Scientist: The surface this nanobody covers on YafQ, a bacterial mRNA interferase, centres on a strand near the target's N-terminus and the helices beside it. Numbering runs sequentially along each chain, with no antibody scheme.

The target is: MKYQLKITRSFKIDYKKLNKQETQDTDEIIKKLLDDSPLEEKNHDHELTGNYSGYRECHVHPDLLLVYKKDSDECVLVMTCYRISSHTNIFDIKKSQKK

The starting binder is: EVQLVESGGGLVQPGGSLRLSCAASGFDFAFYNLYWVRQAPGKGLEWVATIRWVVNQKYYVDSVKGRFTISRDNAKKSLYLQMNSLRAEDTAVYYCARDKDDGYYYYYGPFDSGYRGQGTLVTVSS

Structure prediction before any mutation:
Amino acid sequence: MKYQLKITRSFKIDYKKLNKQETQDTDEIIKKLLDDSPLEEKNHDHELTGNYSGYRECHVHPDLLLVYKKDSDECVLVMTCYRISSHTNIFDIKKSQKK
Amino acid sequence: EVQLVESGGGLVQPGGSLRLSCAASGFDFAFYNLYWVRQAPGKGLEWVATIRWVVNQKYYVDSVKGRFTISRDNAKKSLYLQMNSLRAEDTAVYYCARDKDDGYYYYYGPFDSGYRGQGTLVTVSS
């Protein structure tokens, strides 16, 4: 794989809540992103704006969103997964304040 | 209490194969990075392989690439190391190990977390 995977504590909490199918589908998307392989159009992979500028988002399902970022750290390519949850859980300010 | 119990070691000729197993208990197995380390006679610990819990991304030390395969079965709470084309220099005590419990880790290779089993001896000798 081209990228090293890094996760946040928030991602770990989100990921543990996924059912089996959601987990499998999420893992498939993460594998493609780690290989720097293109996603399908249905995944709507794009940059975020506003308070989330610099992050990317894609849709594993219509309301199951992966928030991630690709960086270079000391000559190693790193992909950090930040969230894997519904739009409301990720962008609702009441929930996002926990960190 | 975290427990890791290795098995499957033994005496094998060069070019042979072994499959190591590690039975785990006392922690949420599916959500930890796991790895194999080994200690050859008179040597320090050497990292061998890592499997991450998200996407099962796998990493190997260069000397074992293409010969060893790390895998996990979350339902059985078990970690495996399939070792093929064994060489005399693979002779060591093999330990399975678990990453730290913080859910956050660096992308460099694994550090010794202190969560390691008792080991299983692999001897490769003609």

How do they meet?

Colleague: Every structure and outcome here is a prediction, and none comes from measurement. The binder's CDR1 lies against target Lys12, Tyr15 and Lys16. CDR2 spans the target strand at Leu5 and Ile7 and the helices at Tyr15 and Ile30, while CDR3 tyrosines line the strand.

Scientist: The first candidate changes binder phenylalanine 31, glutamine 57 and tyrosine 105 all to tryptophan. What happens?

Colleague: It is predicted to bind worse. Originally, Phe31 rests on target Tyr15 and Lys16, Gln57 hydrogen-bonds to the backbone of target Tyr3, and Tyr105 touches target Ile7. The bulky indoles may crowd these sites, but no reliable pose emerges to show it.

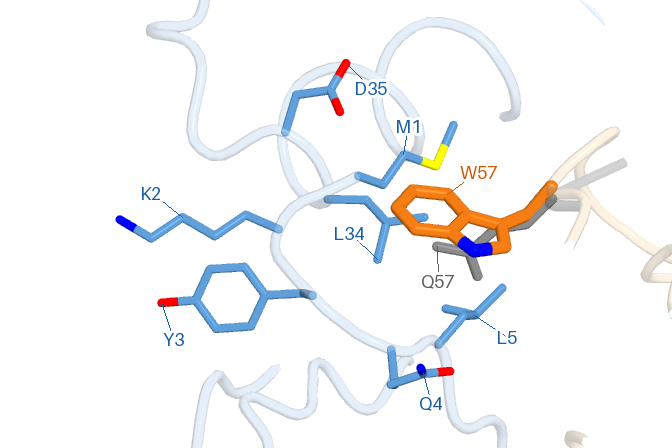
Glutamine 57 to tryptophan, overlaid on the earlier pose near target Met1, Tyr3 and Leu34, with the old side chain gray, the new orange and target residues blue. Here and below, any dashes link polar atoms that lie close in one sampled model; some don't hold up in repeat predictions, and the text doesn't count them.

Scientist: What about valine 54 to asparagine, aspartate 102 to glutamine and tyrosine 107 to lysine?

Colleague: Predicted affinity is lower, and the binder's placement is uncertain. Val54 normally meets target Leu5 and Tyr15, Tyr107 covers target Gln4, Val76 and Val78, and Asp102 only grazes target Arg9. Polar replacements plausibly suit the greasy patches poorly.

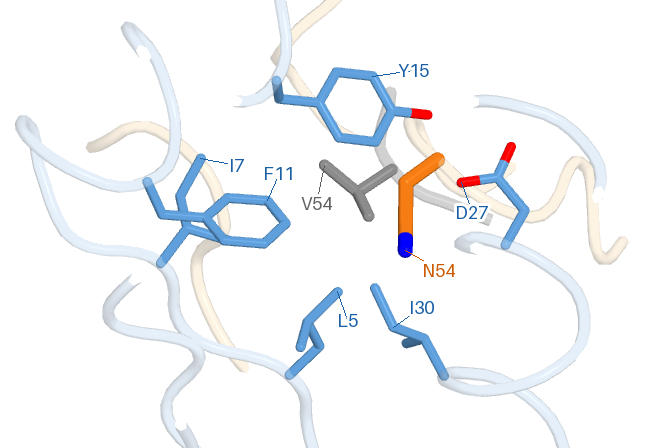
Valine 54 to asparagine, beside target Leu5, Phe11 and Tyr15.

Scientist: And valine 55 to arginine with glutamine 57 to phenylalanine?

Colleague: Predicted binding is about unchanged, so the start stays. The pose differs, though. Val55 sits against target Asp27, Ile30 and Lys31, whereas Arg55 hydrogen-bonds to the target's Leu18 backbone and touches its Asn19 and Lys20. Position 57 leaves target Met1 and Tyr3 for Lys20, Thr23 and Gln24. Similar outcomes can hide different interfaces.

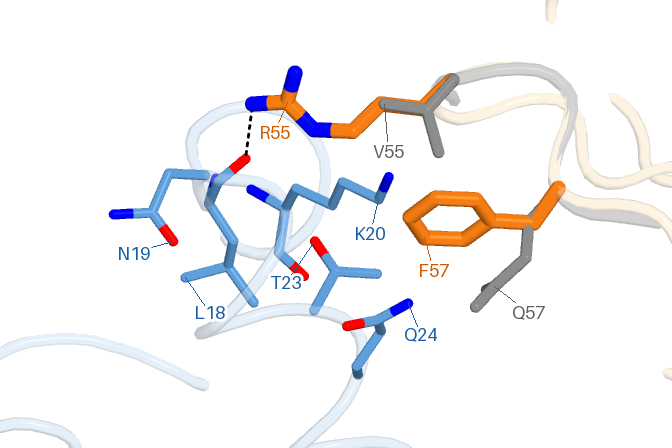
Valine 55 to arginine and glutamine 57 to phenylalanine near target Leu18, Lys20 and Gln24, with the old binder overlaid on the new pose.

Scientist: How do arginine 52 to tyrosine, tyrosine 59 to alanine and tyrosine 108 to tryptophan fare?

Colleague: Predicted affinity holds roughly level, and they are not kept. Arg52's hydrogen bond to the target's Leu5 backbone gives way to one from Tyr52 to target Gln4. Ala59 loses contact with that glutamine while Trp108 gains it, so the changes may cancel.

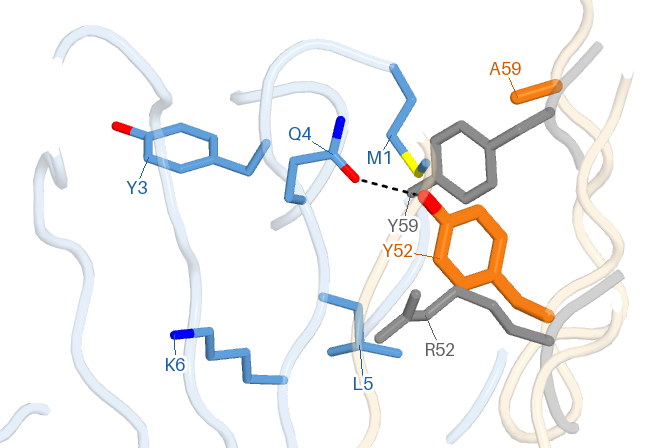
Arginine 52 to tyrosine and tyrosine 59 to alanine, near target Met1, Gln4 and Leu5.

Scientist: Take aspartate 28 to asparagine, tyrosine 104 to proline and tyrosine 105 to leucine.

Colleague: The modelled interface deteriorates, leaving no dependable pose. Neutral asparagine cannot keep Asp28's salt bridge to target Lys16, and the rings that lie along target Lys6, Ile7 and Thr8 are gone. Either loss could matter.

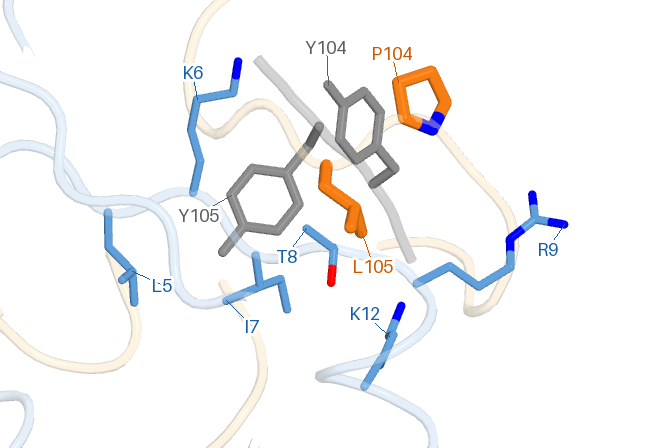
Tyrosine 104 to proline and tyrosine 105 to leucine, by target Lys6, Ile7 and Thr8.

Scientist: What of aspartate 28 to serine with tyrosine 59 to proline?

Colleague: It is expected to bind about as well as the start, which stays. These positions release target Lys16 and Gln4, and the pose shifts. Hydrogen bonds to target Lys12 and Leu5 disappear, while binder Val55 gains one from its backbone to target Asp27. The salt bridge seems dispensable, at least in this pose.

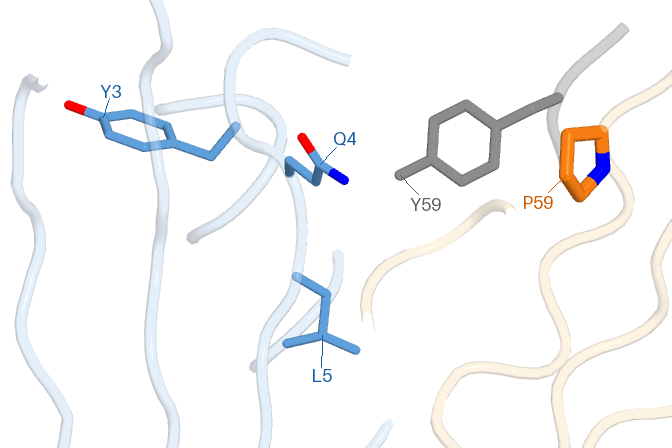
Tyrosine 59 to proline, near target Tyr3, Gln4 and Leu5.

Scientist: And valine 54 to methionine, glutamine 57 to valine and aspartate 102 to tyrosine?

Colleague: This is expected to be a weaker binder. Methionine may fit poorly where Val54 meets target Leu5 and Tyr15, and valine lacks the amide that Gln57 offers near target Tyr3. Without a trustworthy pose, both remain guesses.

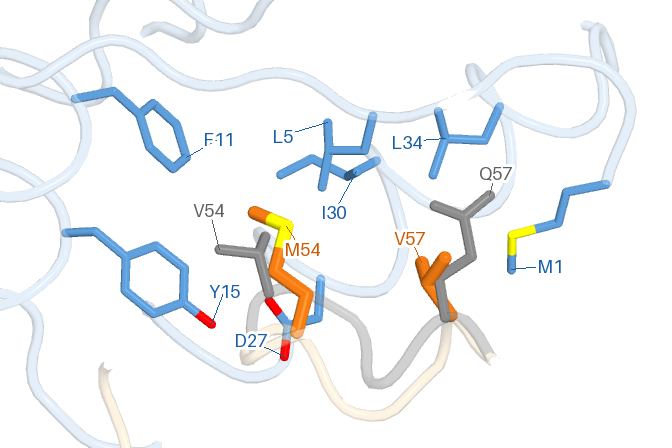
Valine 54 to methionine and glutamine 57 to valine, overlaid on the earlier pose near target Met1, Leu5 and Tyr15.

Scientist: Consider valine 55 to glutamate, tyrosine 104 to arginine and tyrosine 105 to valine.

Colleague: Predicted affinity drops, and the pose is unresolved. In the starting arrangement, Glu55 would face target Asp27 and Arg104 would face target Lys6, so repulsion between like charges is a possible cause.

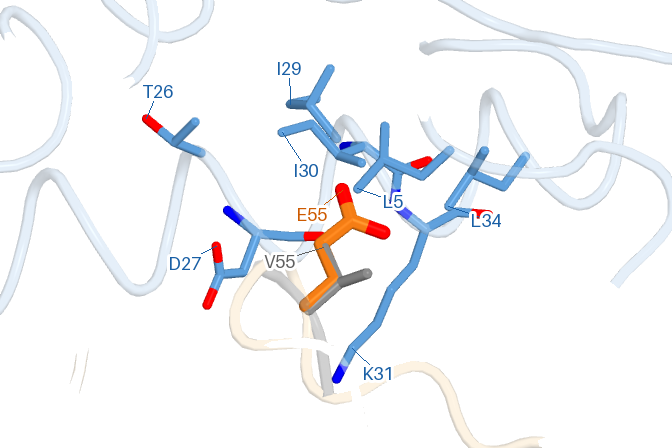
Valine 55 to glutamate, overlaid on the earlier pose near target Asp27, Ile30 and Lys31.

Scientist: What about phenylalanine 31 to tyrosine with valine 55 to alanine?

Colleague: The pair is predicted to bind worse. It adds a hydroxyl to the ring beside target Tyr15 and trims the side chain against target Ile30. The binder cannot be placed reliably, so contacts do not explain the decline.

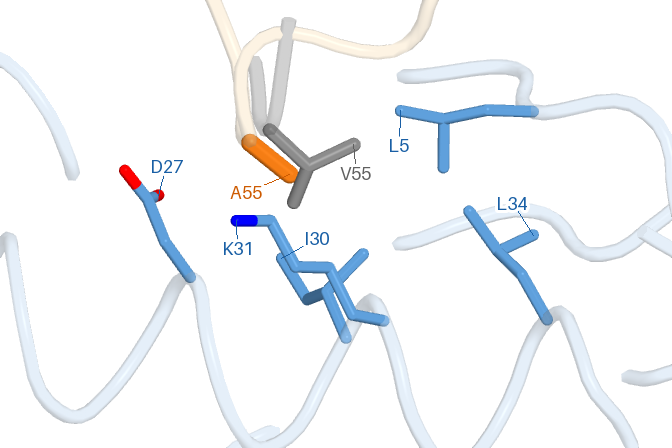
Valine 55 to alanine, beside target Asp27, Ile30 and Lys31.

Scientist: And phenylalanine 31 to leucine, aspartate 102 to arginine and tyrosine 105 to phenylalanine?

Colleague: The modelled interface deteriorates, with no clear pose. Leucine removes the aromatic face against target Tyr15 and Lys16, and arginine would bring positive charge near target Arg9. Either might hurt, as might losing binder Tyr105's hydroxyl.

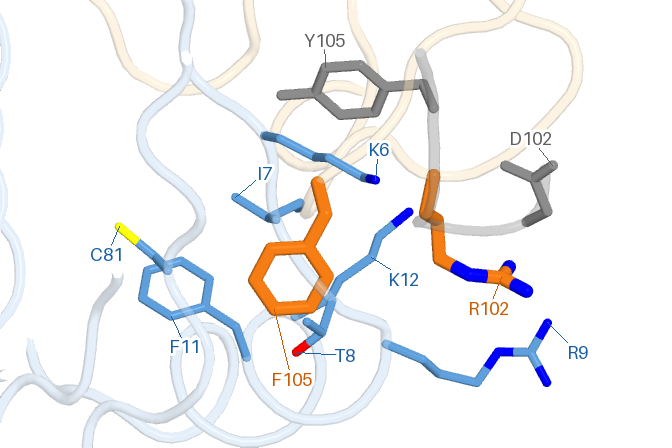
Tyrosine 105 to phenylalanine and aspartate 102 to arginine, overlaid on the earlier pose near target Ile7 and Arg9.

Scientist: How about phenylalanine 31 to isoleucine with tyrosine 105 to leucine?

Colleague: Predicted affinity is lower, and the geometry is uncertain. Both replacements are hydrophobic, so the contacts with target Tyr15, Lys16 or Ile7 may need a flat ring rather than greasiness alone.

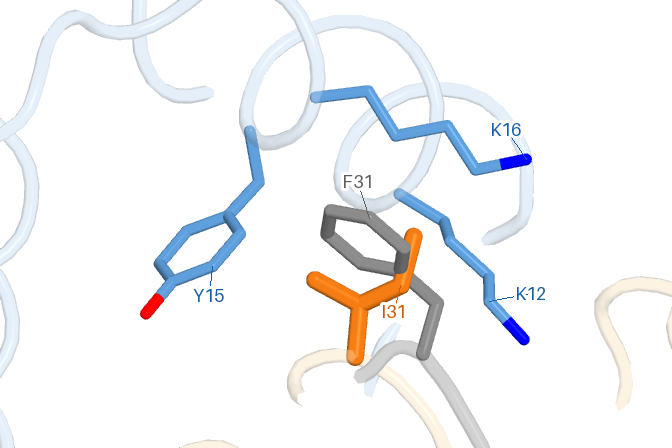
Phenylalanine 31 to isoleucine, beside target Lys12, Tyr15 and Lys16.

Scientist: Suppose phenylalanine 31 and valine 55 both go to tyrosine.

Colleague: A weaker binder is expected, so the start remains the best design so far. Tyrosine may be too large for Val55's place against target Asp27, Ile30 and Lys31, though no settled pose supports this.

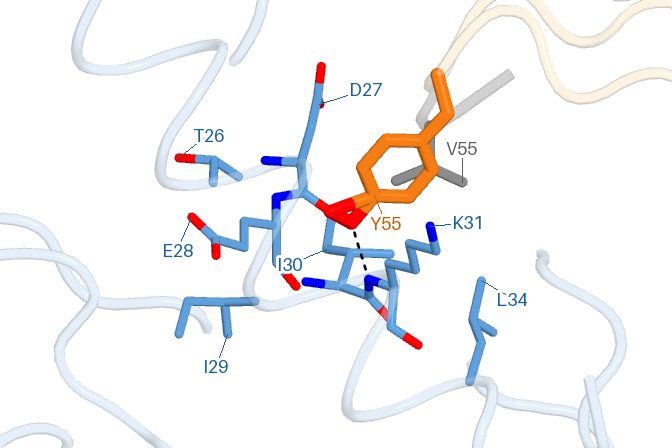
Valine 55 to tyrosine, by target Asp27, Ile30 and Lys31.

Scientist: What about phenylalanine 31 to tyrosine, tryptophan 53 to tyrosine and tyrosine 106 to proline?

Colleague: This candidate is predicted to bind far better and becomes the best design so far. Tyr31 keeps the backbone hydrogen bond to target Lys12 and the contacts with Tyr15 and Lys16. Tyr53, like tryptophan, nestles among target Ile7, Lys12 and Tyr15. Position 106 makes no lasting contact before or after, while binder Val55 gains a backbone hydrogen bond to target Asp27.

Perhaps the smaller ring lets CDR2 settle, or proline stiffens CDR3, but no mutation is isolated. Tyr31 also appears in two losing candidates, so it is no guarantee of improvement.

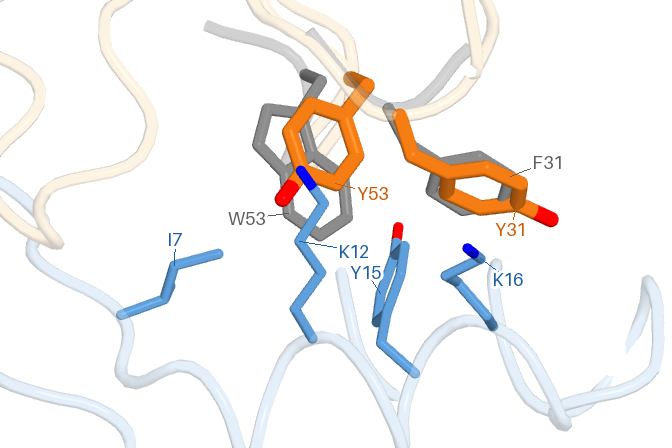
Tryptophan 53 to tyrosine and phenylalanine 31 to tyrosine, against target Ile7, Lys12, Tyr15 and Lys16.

Scientist: From that design, what do tyrosine 31 to glutamate, tyrosine 53 to threonine and asparagine 56 to tyrosine do?

Colleague: Predicted affinity is far lower, and no credible pose remains. Asn56 has no stable contact to lose, so removing both rings around target Lys12 and Tyr15 is the likelier cause.

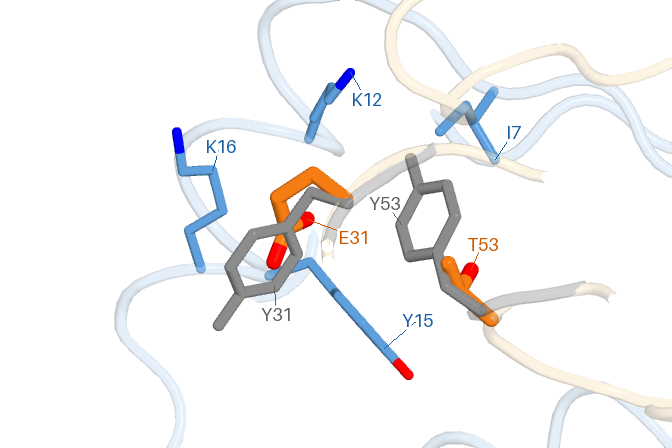
Tyrosine 31 to glutamate and tyrosine 53 to threonine, overlaid on the earlier pose near target Lys12 and Tyr15.

Scientist: And arginine 52 to lysine, tyrosine 53 to phenylalanine and valine 55 to alanine?

Colleague: The modelled interface improves, and all three carry forward. Arg52 by now merely leans on target Leu5, whereas Lys52 hydrogen-bonds to its backbone. Phe53 keeps tyrosine's contacts, suggesting the hydroxyl is unnecessary. Ala55 retains the backbone bond to target Asp27 and fits against it, Ile30 and Lys31. Binder Val54 also reaches target Ile7, and Gln57 reaches target Leu34.

Smaller side chains may let the loop sit closer. Since Ala55 with Tyr31 loses in the starting design, context seems to matter.

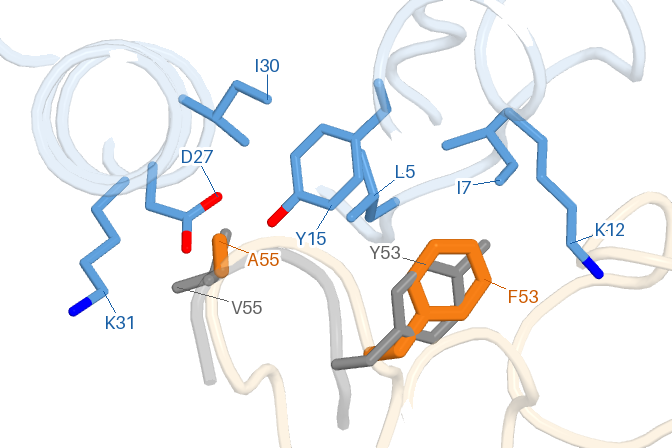
Valine 55 to alanine and tyrosine 53 to phenylalanine, near target Ile7, Tyr15, Asp27 and Ile30.

Scientist: How do valine 54 to isoleucine, glycine 103 to aspartate and tyrosine 107 to serine compare?

Colleague: They are predicted to bind worse than the best design so far. Ile54 adds target Ile30 to valine's contacts, but binder Ala55 loses it. Asp103 meets target Thr8, and Ser107 hardly reaches target Gln4, which tyrosine covers. Crowding in CDR2 or the missing ring could be responsible.

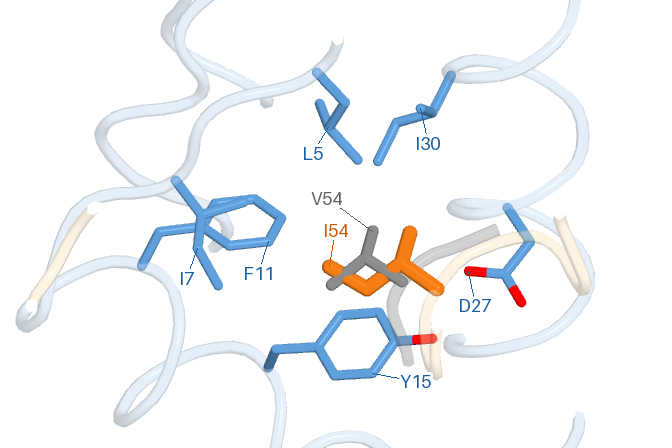
Valine 54 to isoleucine, among target Leu5, Ile7, Phe11, Tyr15 and Ile30.

Scientist: What of tyrosine 31 to arginine, tyrosine 59 to phenylalanine and tyrosine 107 to arginine?

Colleague: A far weaker binder is expected, with no convincing pose. Arg31 would put positive charge beside target Lys12 and Lys16. Phe59 lacks the hydroxyl that probably makes Tyr59's current hydrogen bond to the target's Leu5 backbone, and position 107 gives up its ring against target Gln4. Any could contribute.

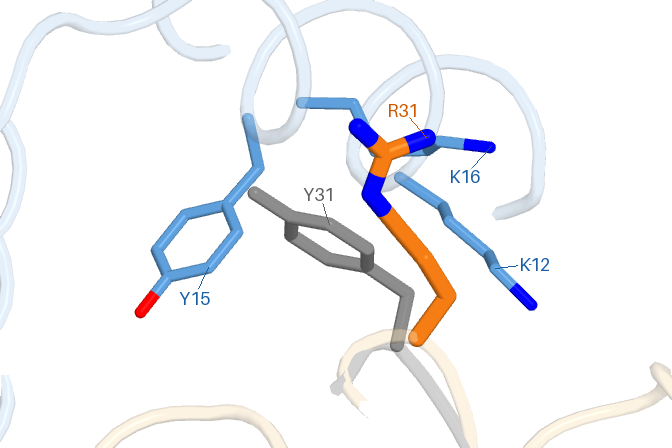
Tyrosine 31 to arginine, overlaid on the earlier pose near target Lys12, Tyr15 and Lys16.

Scientist: And glycine 103 to aspartate with glycine 114 to alanine?

Colleague: Predicted affinity is higher, and both are kept. Gly103 only brushes target Lys6 and Ile7, whereas Asp103 lies against Ile7 and hydrogen-bonds to its backbone. Position 114 has no steady contact either way, though replacing glycine may restrain the loop. Credit is uncertain, since Asp103 also appears, without that bond, in a losing candidate.

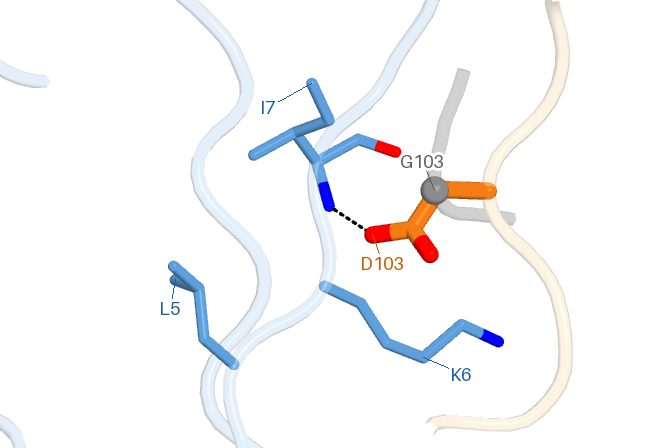
Glycine 103 to aspartate, beside target Leu5, Lys6 and Ile7.

Scientist: Which design is best overall?

Colleague: That one, which has a confidently modelled interface and is predicted to bind far better than the start. It carries Tyr31, Lys52, Phe53, Ala55, Asp103, Pro106 and Ala114.

Its sequence is: EVQLVESGGGLVQPGGSLRLSCAASGFDFAYYNLYWVRQAPGKGLEWVATIKFVANQKYYVDSVKGRFTISRDNAKKSLYLQMNSLRAEDTAVYYCARDKDDDYYPYYGPFDSAYRGQGTLVTVSS

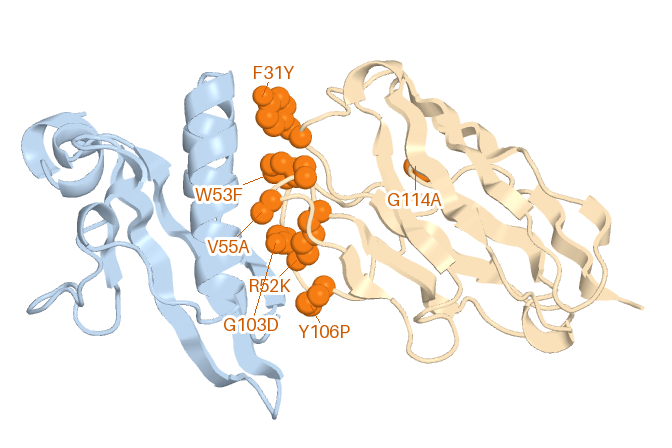
The whole final complex, with the target pale blue, the binder pale orange and side chains that differ from the start as orange spheres.

Scientist: So what does this target want from a binder?

Colleague: The predictions favor aromatic rings at binder positions 31 and 53, around target Lys12 and Tyr15, with tyrosine and phenylalanine in the best combination. They favor compact residues next door: Val54 in the target's hydrophobic patch of Leu5, Ile7, Phe11 and Tyr15, and Ala55 against the helix at target Asp27. Along the target strand they favor hydrogen bonds to the backbone, from binder Lys52 and Tyr59 to Leu5 and from binder Asp103 to Ile7. At the edges, binder Asp28, Gln57 and Pro106 meet target Lys16, Leu34 and Gln4 respectively.

They disfavor candidates that remove the ring at 31, make 54 larger or polar, or place like charges together. Because the mutations come in groups, these preferences are best read as applying to combinations.